Client: A histidine on one of the target's helices sits within reach of both the nanobody's CDR2 and CDR3 loops. The target is the DprA winged helix domain-containing protein from a Thermoprotei archaeon.

Target sequence: MIDPLKLLNTLHSLSAVDEARAVSLNQLSRILGVDPRELEEPLHILHAMEYVIIKGTRVYLSELGILKISSTFC

Starting nanobody: QVQLVESGGGLVQAGGSLRLSCAASGFTFSNHNMRWYRQAPGKEREWVAAILRNNGGTYYADSVKGRFTISRDNAKNTVYLQMNSLKPEDTAVYYCNVAEWRGLSLLKEYWGQGTQVTVSA

Predicted complex (target, then binder):
């Protein structure tokens, strides 16, 4: 299982910070080099914490997600 | 048909406590992450807390950390929010929420009707 924080950081590195820049979940699995099924639990965790916003098969960082990354790297 | 029913709201003085309940039906409760949100008048809905399925943990917004505790009872299909040290700023309608997934796709989110919490100074 992929670390949810790694998934969050990957979204940030892809500049997925609003709906216009949302990234497909298939693209994420290819970038991370994992089977898409390995993304299910970490994605559900990030969604539960309101760190990501999901529209269909696309995902981007919420304001809380951006703040979480910023507080981690300050 | 998914149904969420919140209860336990009311009027309380600052510093007081309330315990909210959300009774759930129409889905396999133990397999789902559950969340609490709140919405104060004239403001956008705000995430408050989450509790993960399968003993996966609890998470809180910074504004409520240390004061609120989310819990669940899978035998009763119920999620709880214990709110301590309440402040006037906690005044809002509180909603519980569940997401329906198909693999990686978010199909739909369900919301209860809400329960009013009013904290007087």
């Amino acid at each position: 299982m992929i670390d949810p924080l790694k998934l969050l950081n990957t979204l940030h590195s892809l500049s997925a910070v609003d709906e216009a820049r949302a990234v497909s979940l298939n693209q994420l699995s290819r970038i991370l080099g994992v089977d898409p099924r390995e993304l299910e639990e970490p994605l559900h965790i990030l969604h539960a914490m309101e760190y990501v916003i999901i529209k269909g098969t696309r995902v981007y960082l919420s304001e809380l997600g951006i703040l979480k990354i910023s507080s981690t790297f300050c | 048909q998914v149904q969420l029913v919140e209860s336990g709201g009311g009027l309380v003085q600052a510093g007081g406590s309330l315990r909210l309940s959300c009774a759930a039906s129409g889905f396999t409760f133990s397999n789902h992450n559950m969340r609490w949100y709140r919405q104060a008048p004239g403001k956008e809905r705000e995430w408050v807390a989450a509790i993960l399925r399968n003993n996966g943990g609890t998470y809180y917004a910074d504004s409520v950390k240390g004061r609120f505790t989310i819990s669940r009872d899978n035998a009763k299909n119920t999620v709880y929010l214990q709110m301590n040290s309440l402040k006037p700023e906690d005044t809002a309608v509180y909603y519980c929420n569940v997401a329906e997934w198909r693999g990686l796709s978010l199909l739909k989110e369900y919301w209860g009707q809400g329960t009013q919490v009013t904290v007087s100074a």

Consultant: That is target His44, numbering sequentially along each chain rather than by an antibody scheme. All the structures and binding effects we discuss are computed predictions, not measurements.

Client: Binder Leu52 in CDR2 rests on target Ile45, while binder Lys108 in CDR3 has no lasting contact. How would binding shift with L52E and K108P?

Consultant: It would likely weaken sharply, and no reliable pose is predicted. A carboxylate may suit Ile45 poorly, or proline may distort CDR3; the pair leaves that open.

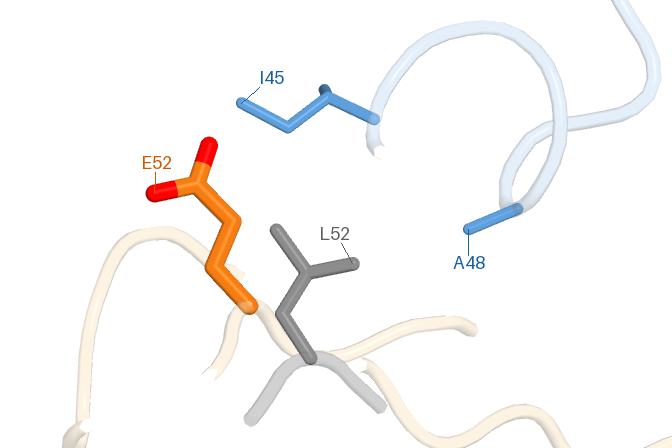
L52E near target Ile45 and Ala48, with the old side chain gray, the new one orange and target residues blue. In every panel, a dashed line is a polar contact in that particular model; a bond that most other predictions lack is treated as absent in the text.

Client: Binder Tyr59 in CDR2 lies against target Met49, and binder Leu104 in CDR3 against target Leu25, Pro36, Leu39 and Glu40. Do Y59L and L104F tend to improve or spoil binding?

Consultant: They are predicted to spoil it badly, leaving the placement uncertain. Leucine may cover Met49 less well, or a rigid phenyl ring may not fit where Leu104 does.

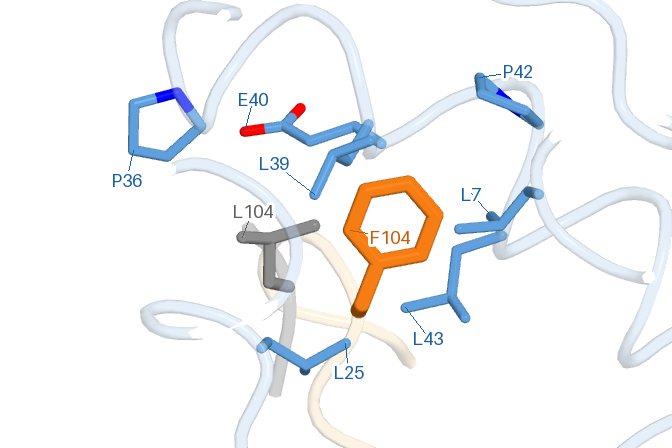
L104F laid onto the earlier pose, near target Leu25, Pro36, Leu39 and Glu40.

Client: Binder Trp101 in CDR3 spans target His44, His47 and Ile54, and binder Leu52 meets target Ile45. Would L52T with W101F bind any differently from the running best?

Consultant: Yes, far more weakly, by prediction. The binder sits differently, with Thr52 against target Met1 and Phe101 touching only His44. Both side chains shrink, which probably removes surface that holds the original arrangement.

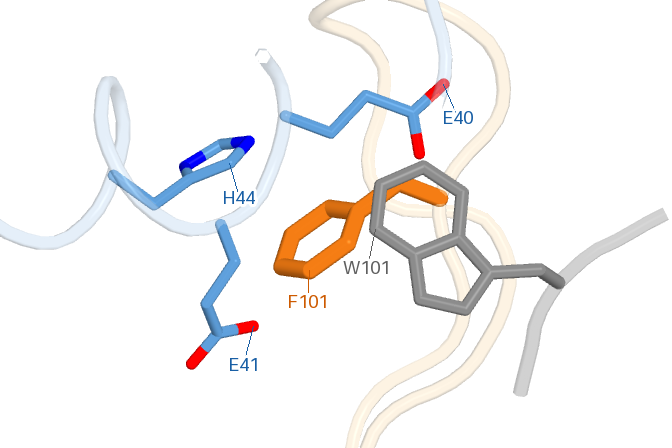
W101F near target Glu40, Glu41 and His44, with the old binder laid onto the new pose.

Client: After W101H alone, replacing that ring against target His44, His47 and Ile54, how well does the binder bind?

Consultant: Probably much less well, with no dependable pose computed. Histidine is smaller and more polar than tryptophan, so it presumably cannot bridge from the target's helix to Ile54 on the strand.

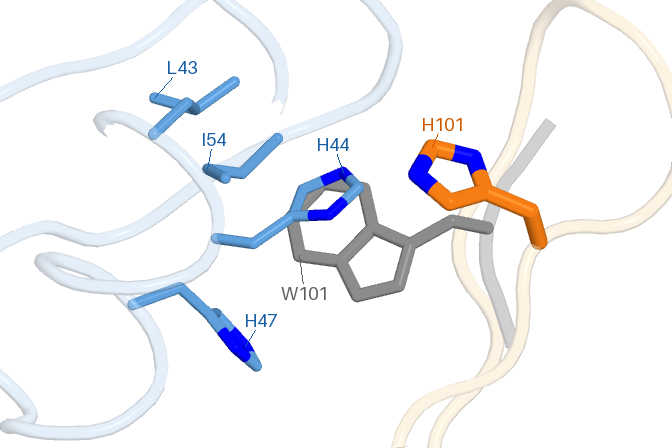
W101H laid onto the earlier pose, near target Leu43, His44, His47 and Ile54.

Client: Binder Gly103 hydrogen-bonds through its backbone to target His44, and binder Leu106, also in CDR3, touches target Ile54. How would binding shift with G103F and L106F?

Consultant: It is predicted to weaken. Phe103 reaches target Arg37 and Glu40, while Phe106 meets target His47 and Ile54 and bonds backbone to backbone with Gly56. But the bond to His44 goes, as does binder Glu109's bond to His47. The added surface apparently fails to repay those losses.

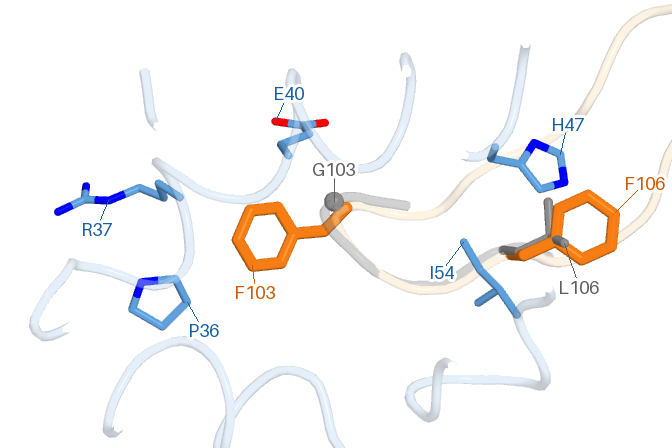
G103F and L106F near target Arg37, Glu40, His47 and Ile54.

Client: Binder Leu52 covers target Ile45, and binder Lys108 has no steady partner. Do L52A and K108P tend to improve or spoil binding?

Consultant: They are expected to spoil it severely, and the pose is unresolved. Alanine may be too short to reach Ile45, but proline could again be responsible.

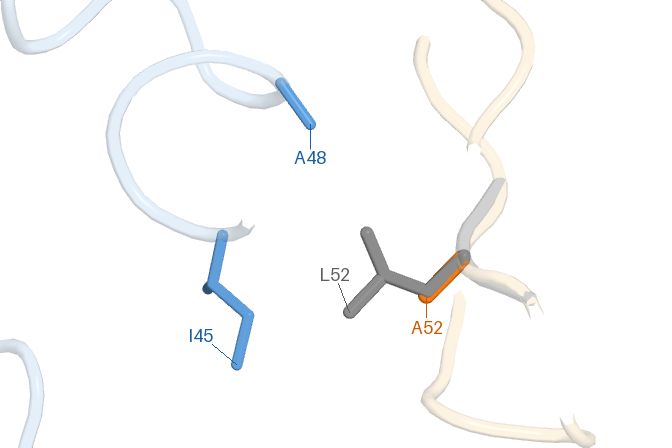
L52A laid onto the earlier pose, near target Ile45 and Ala48.

Client: Back to binder Leu104, nestled against target Leu25, Pro36, Leu39 and Glu40. Would L104G bind any differently from the running best?

Consultant: Yes, far more weakly, as modelled. Glycine only grazes Leu25, and binder Gly103 loses its bond to target His44, though binder Asn33 gains one there. Leucine probably anchors the loop, whereas glycine removes the nonpolar side chain and adds flexibility.

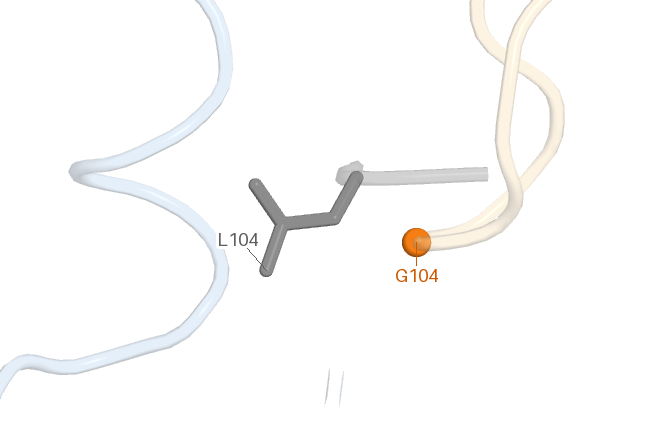
L104G with the old binder laid onto the new pose and no target residue near enough to draw.

Client: Binder Arg53 in CDR2 forms a salt bridge with target Glu41 and, like binder Gly103, hydrogen-bonds to target His44. After R53Y and G103Y, how well does this design bind?

Consultant: Less well, by prediction. Tyr103 keeps the backbone bond to His44, rests against target Arg37 and Glu40, and bonds to Arg37's backbone. Tyr53 finds no lasting partner, and binder Asn33 leaves target Ala48, although binder Asn54 bonds to Glu41. The lost contacts may outweigh the new ones.

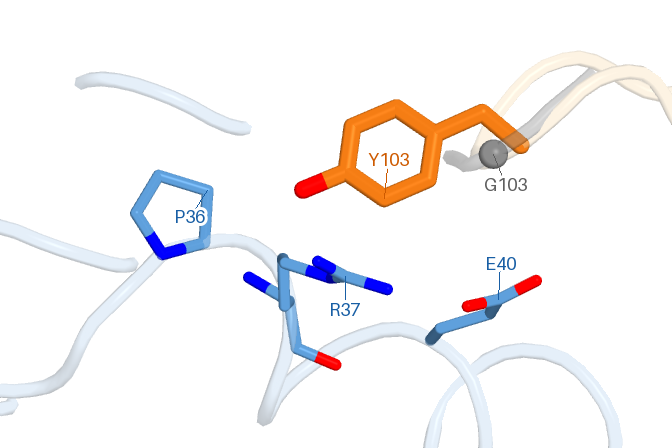
G103Y near target Pro36, Arg37 and Glu40.

Client: Binder Ala99 in CDR3 just brushes target His47. How would binding shift with A99L?

Consultant: It would likely weaken greatly, with no trustworthy pose predicted. So light a contact explains little, but there may be no room for a larger side chain.

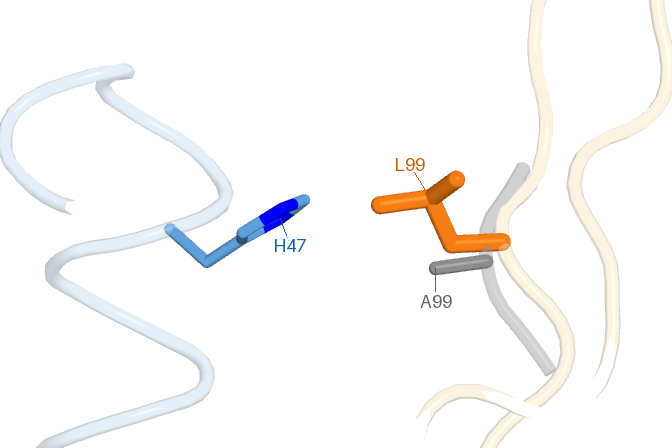
A99L beside target His47.

Client: Binder Trp101 covers target His44, His47 and Ile54, and binder Leu106 shares Ile54. Do W101Y and L106N tend to improve or spoil binding?

Consultant: They are predicted to spoil it. Tyr101 rests on His44 and hydrogen-bonds to His47, which binder Leu107 now touches too. Asn106 holds nothing steadily, and binder Gly103 loses its His44 bond. Neither new residue covers Ile54, a plausible cost.

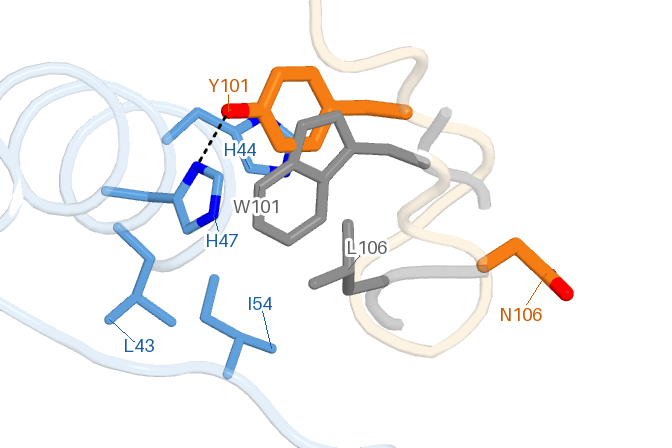
W101Y and L106N near target Leu43, His44, His47 and Ile54.

Client: Binder Asn33 in CDR1 sits against target Ala48. Would N33W bind any differently from the running best?

Consultant: Yes, more weakly, as computed. Trp33 covers target His44, Ile45 and Ala48, and the pose shifts, adding nonpolar contacts elsewhere. However, binder Arg35 and Tyr37 lose their polar links to target Glu50, and Arg35 releases the backbone of target His47. The bulky ring seems to pry that network apart.

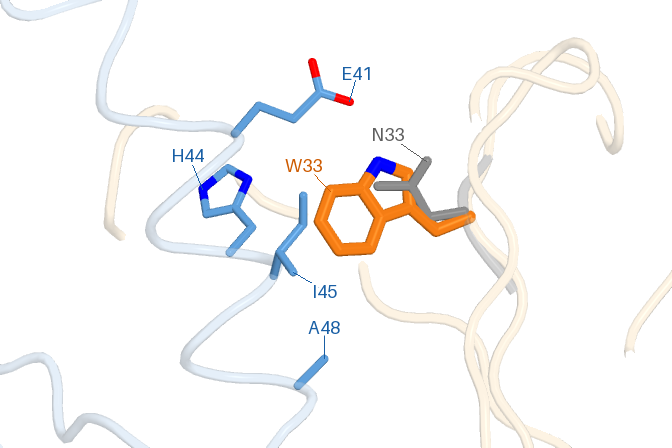
N33W near target Glu41, His44, Ile45 and Ala48, with the old binder laid onto the new pose.

Client: Binder Ser105 in CDR3 has no persistent target contact. After S105T, how well does the binder bind?

Consultant: Better than before, by prediction, so this becomes the running best. Thr105 has no persistent contact either, so the contacts do not explain the gain. Its branched side chain might steady the loop.

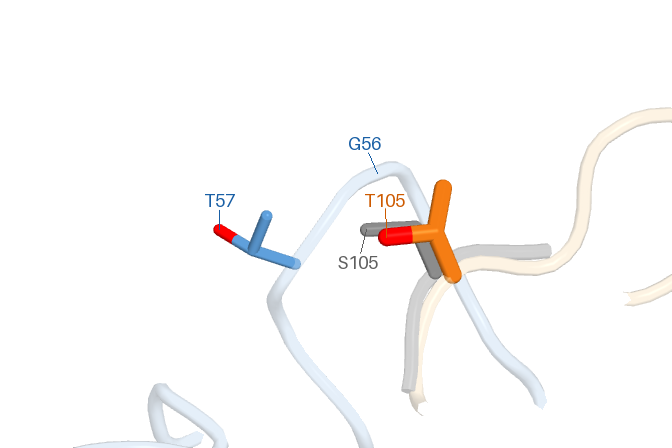
S105T near target Gly56 and Thr57.

Client: With Thr105 carried forward, binder Leu52 still meets target Ile45, and binder Gly103 bonds to target His44. How would binding shift with L52A and G103S?

Consultant: It is expected to weaken sharply, with no clear placement. Trimming leucine may uncover Ile45, or serine may resist a backbone shape that glycine allows.

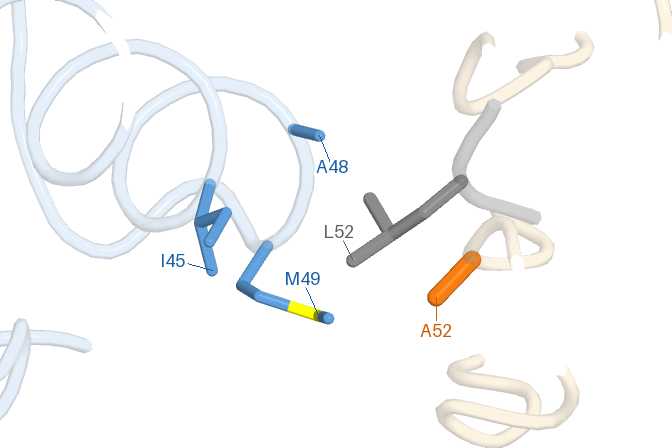
L52A near target Ile45, Ala48 and Met49.

Client: At those same contacts with target Ile45 and His44, do L52I and G103V tend to improve or spoil binding?

Consultant: They are predicted to spoil it badly. Yet Ile52 still touches Ile45, now joined by binder Tyr59, and Val103 keeps the His44 bond. Binder Asn33 leaves target Ala48, and binder Trp101 loses a contact with target Leu43. These small changes hardly explain the drop; branching beside the backbone might strain either loop.

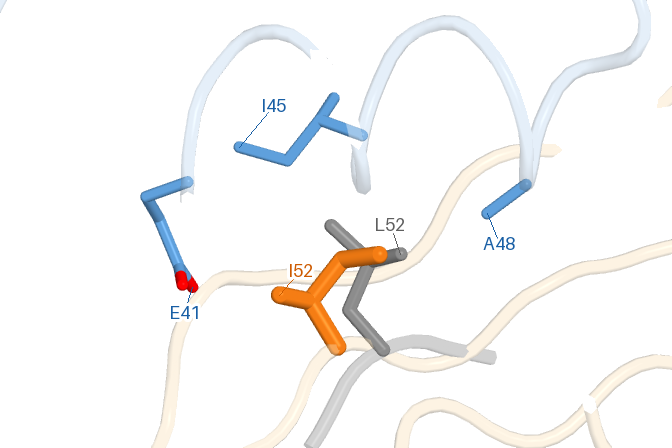
L52I near target Glu41, Ile45 and Ala48.

Client: In CDR2, binder Ala50 touches target Ala48, and binder Arg53 pairs with target Glu41. Would A50E with R53K bind any differently from the running best?

Consultant: Yes, more strongly, as modelled, and both mutations join the running best. The pose shifts: binder Glu50 lies against target Ile45, and Lys53 only skims Glu41. Binder Asn33 trades Ala48 for a hydrogen bond to Glu41, binder Tyr37 bonds to Ala48's backbone, and binder Trp47 settles against Ala48. Binder Arg35 gives up its links to target His47 and Glu50. The new seating probably fits better, though neither mutation can be credited alone.

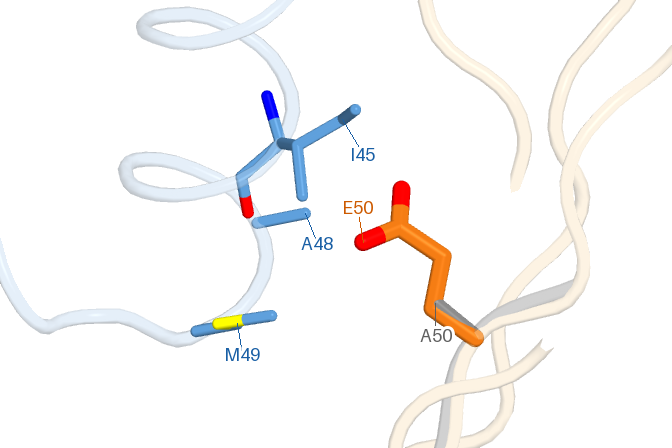
A50E near target Ile45, Ala48 and Met49, with the old binder laid onto the new pose.

Client: Binder Arg35 in CDR1 now rests on target Ala48, while binder Lys53 skims target Glu41. After R35F and K53R, how well does this design bind?

Consultant: Probably far less well, and no convincing pose is computed. Arginine at 53 is tolerated in earlier designs, so suspicion falls on Phe35, which may crowd Ala48 or leave the charge of binder Glu50 unbalanced.

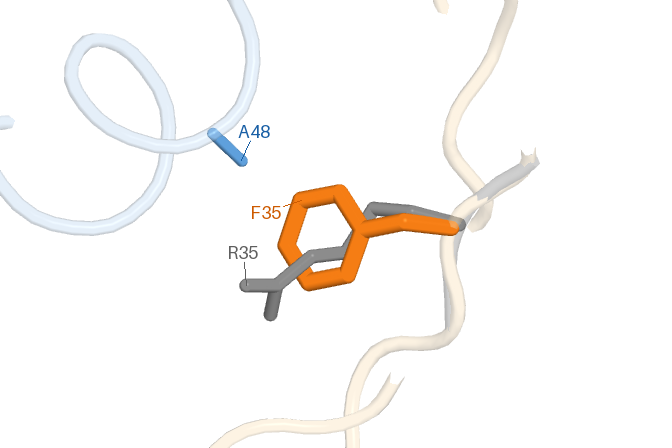
R35F laid onto the earlier pose, beside target Ala48.

Client: Binder Trp101 still spans target His44, His47 and Ile54. How would binding shift with W101Y alone?

Consultant: It is predicted to weaken greatly. Tyr101 keeps only His44, and binder Trp47 no longer rests against target Glu50. As with phenylalanine and histidine, a single ring seems too small for this surface.

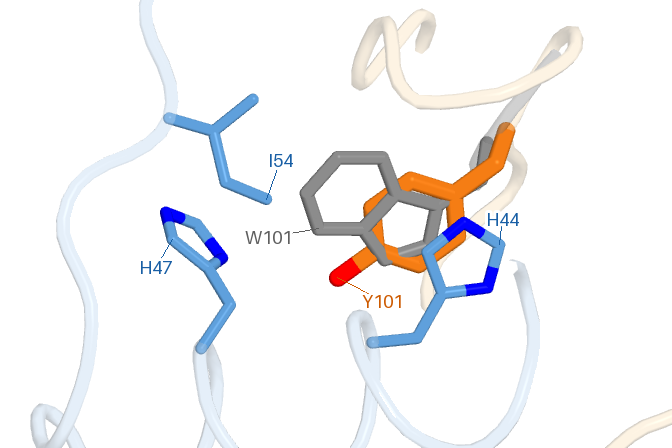
W101Y near target His44, His47 and Ile54.

Client: Which design is best overall?

Consultant: The one carrying A50E, R53K and S105T, which has a confidently modelled interface and is predicted to bind far better than the start.

Final nanobody: QVQLVESGGGLVQAGGSLRLSCAASGFTFSNHNMRWYRQAPGKEREWVAEILKNNGGTYYADSVKGRFTISRDNAKNTVYLQMNSLKPEDTAVYYCNVAEWRGLTLLKEYWGQGTQVTVSA

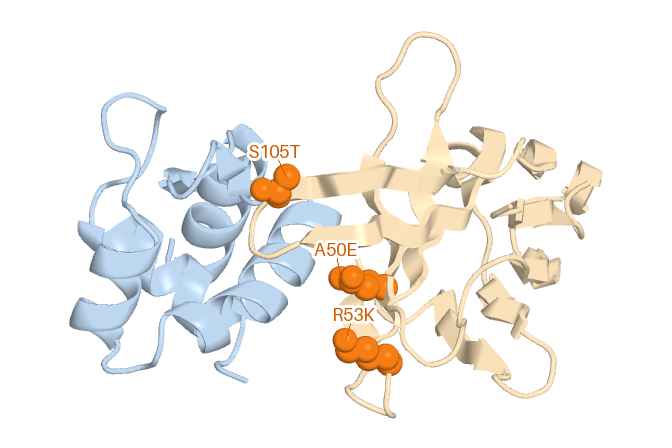
The final complex, with the target pale blue, the binder pale orange and the changed side chains as orange spheres.

Client: What does this target want from a binder?

Consultant: In CDR3, the predictions favor tryptophan at 101 across target His44, His47 and Ile54, and leucine at 104 against the patch around target Leu25. They favor small residues nearby, alanine at 99 and glycine at 103 with its backbone bonded to His44, plus threonine at 105.

In CDR2, they favor Glu50, Leu52 and Tyr59 around target Ile45, alongside binder Lys53, though that evidence, like the case for Gly103, comes from paired mutations. Binder framework aromatics Tyr37 and Trp47 cover the target from Ala48 to Glu50. Binder Asn33 supplies a hydrogen bond to target Glu41, and binder Asp62 a salt bridge to target Lys68.

They disfavor shrinking binder Trp101, stripping Leu104 of its side chain, and adding bulk at 33 or 99. Extra aromatic contact seems a poor trade when it displaces existing hydrogen bonds.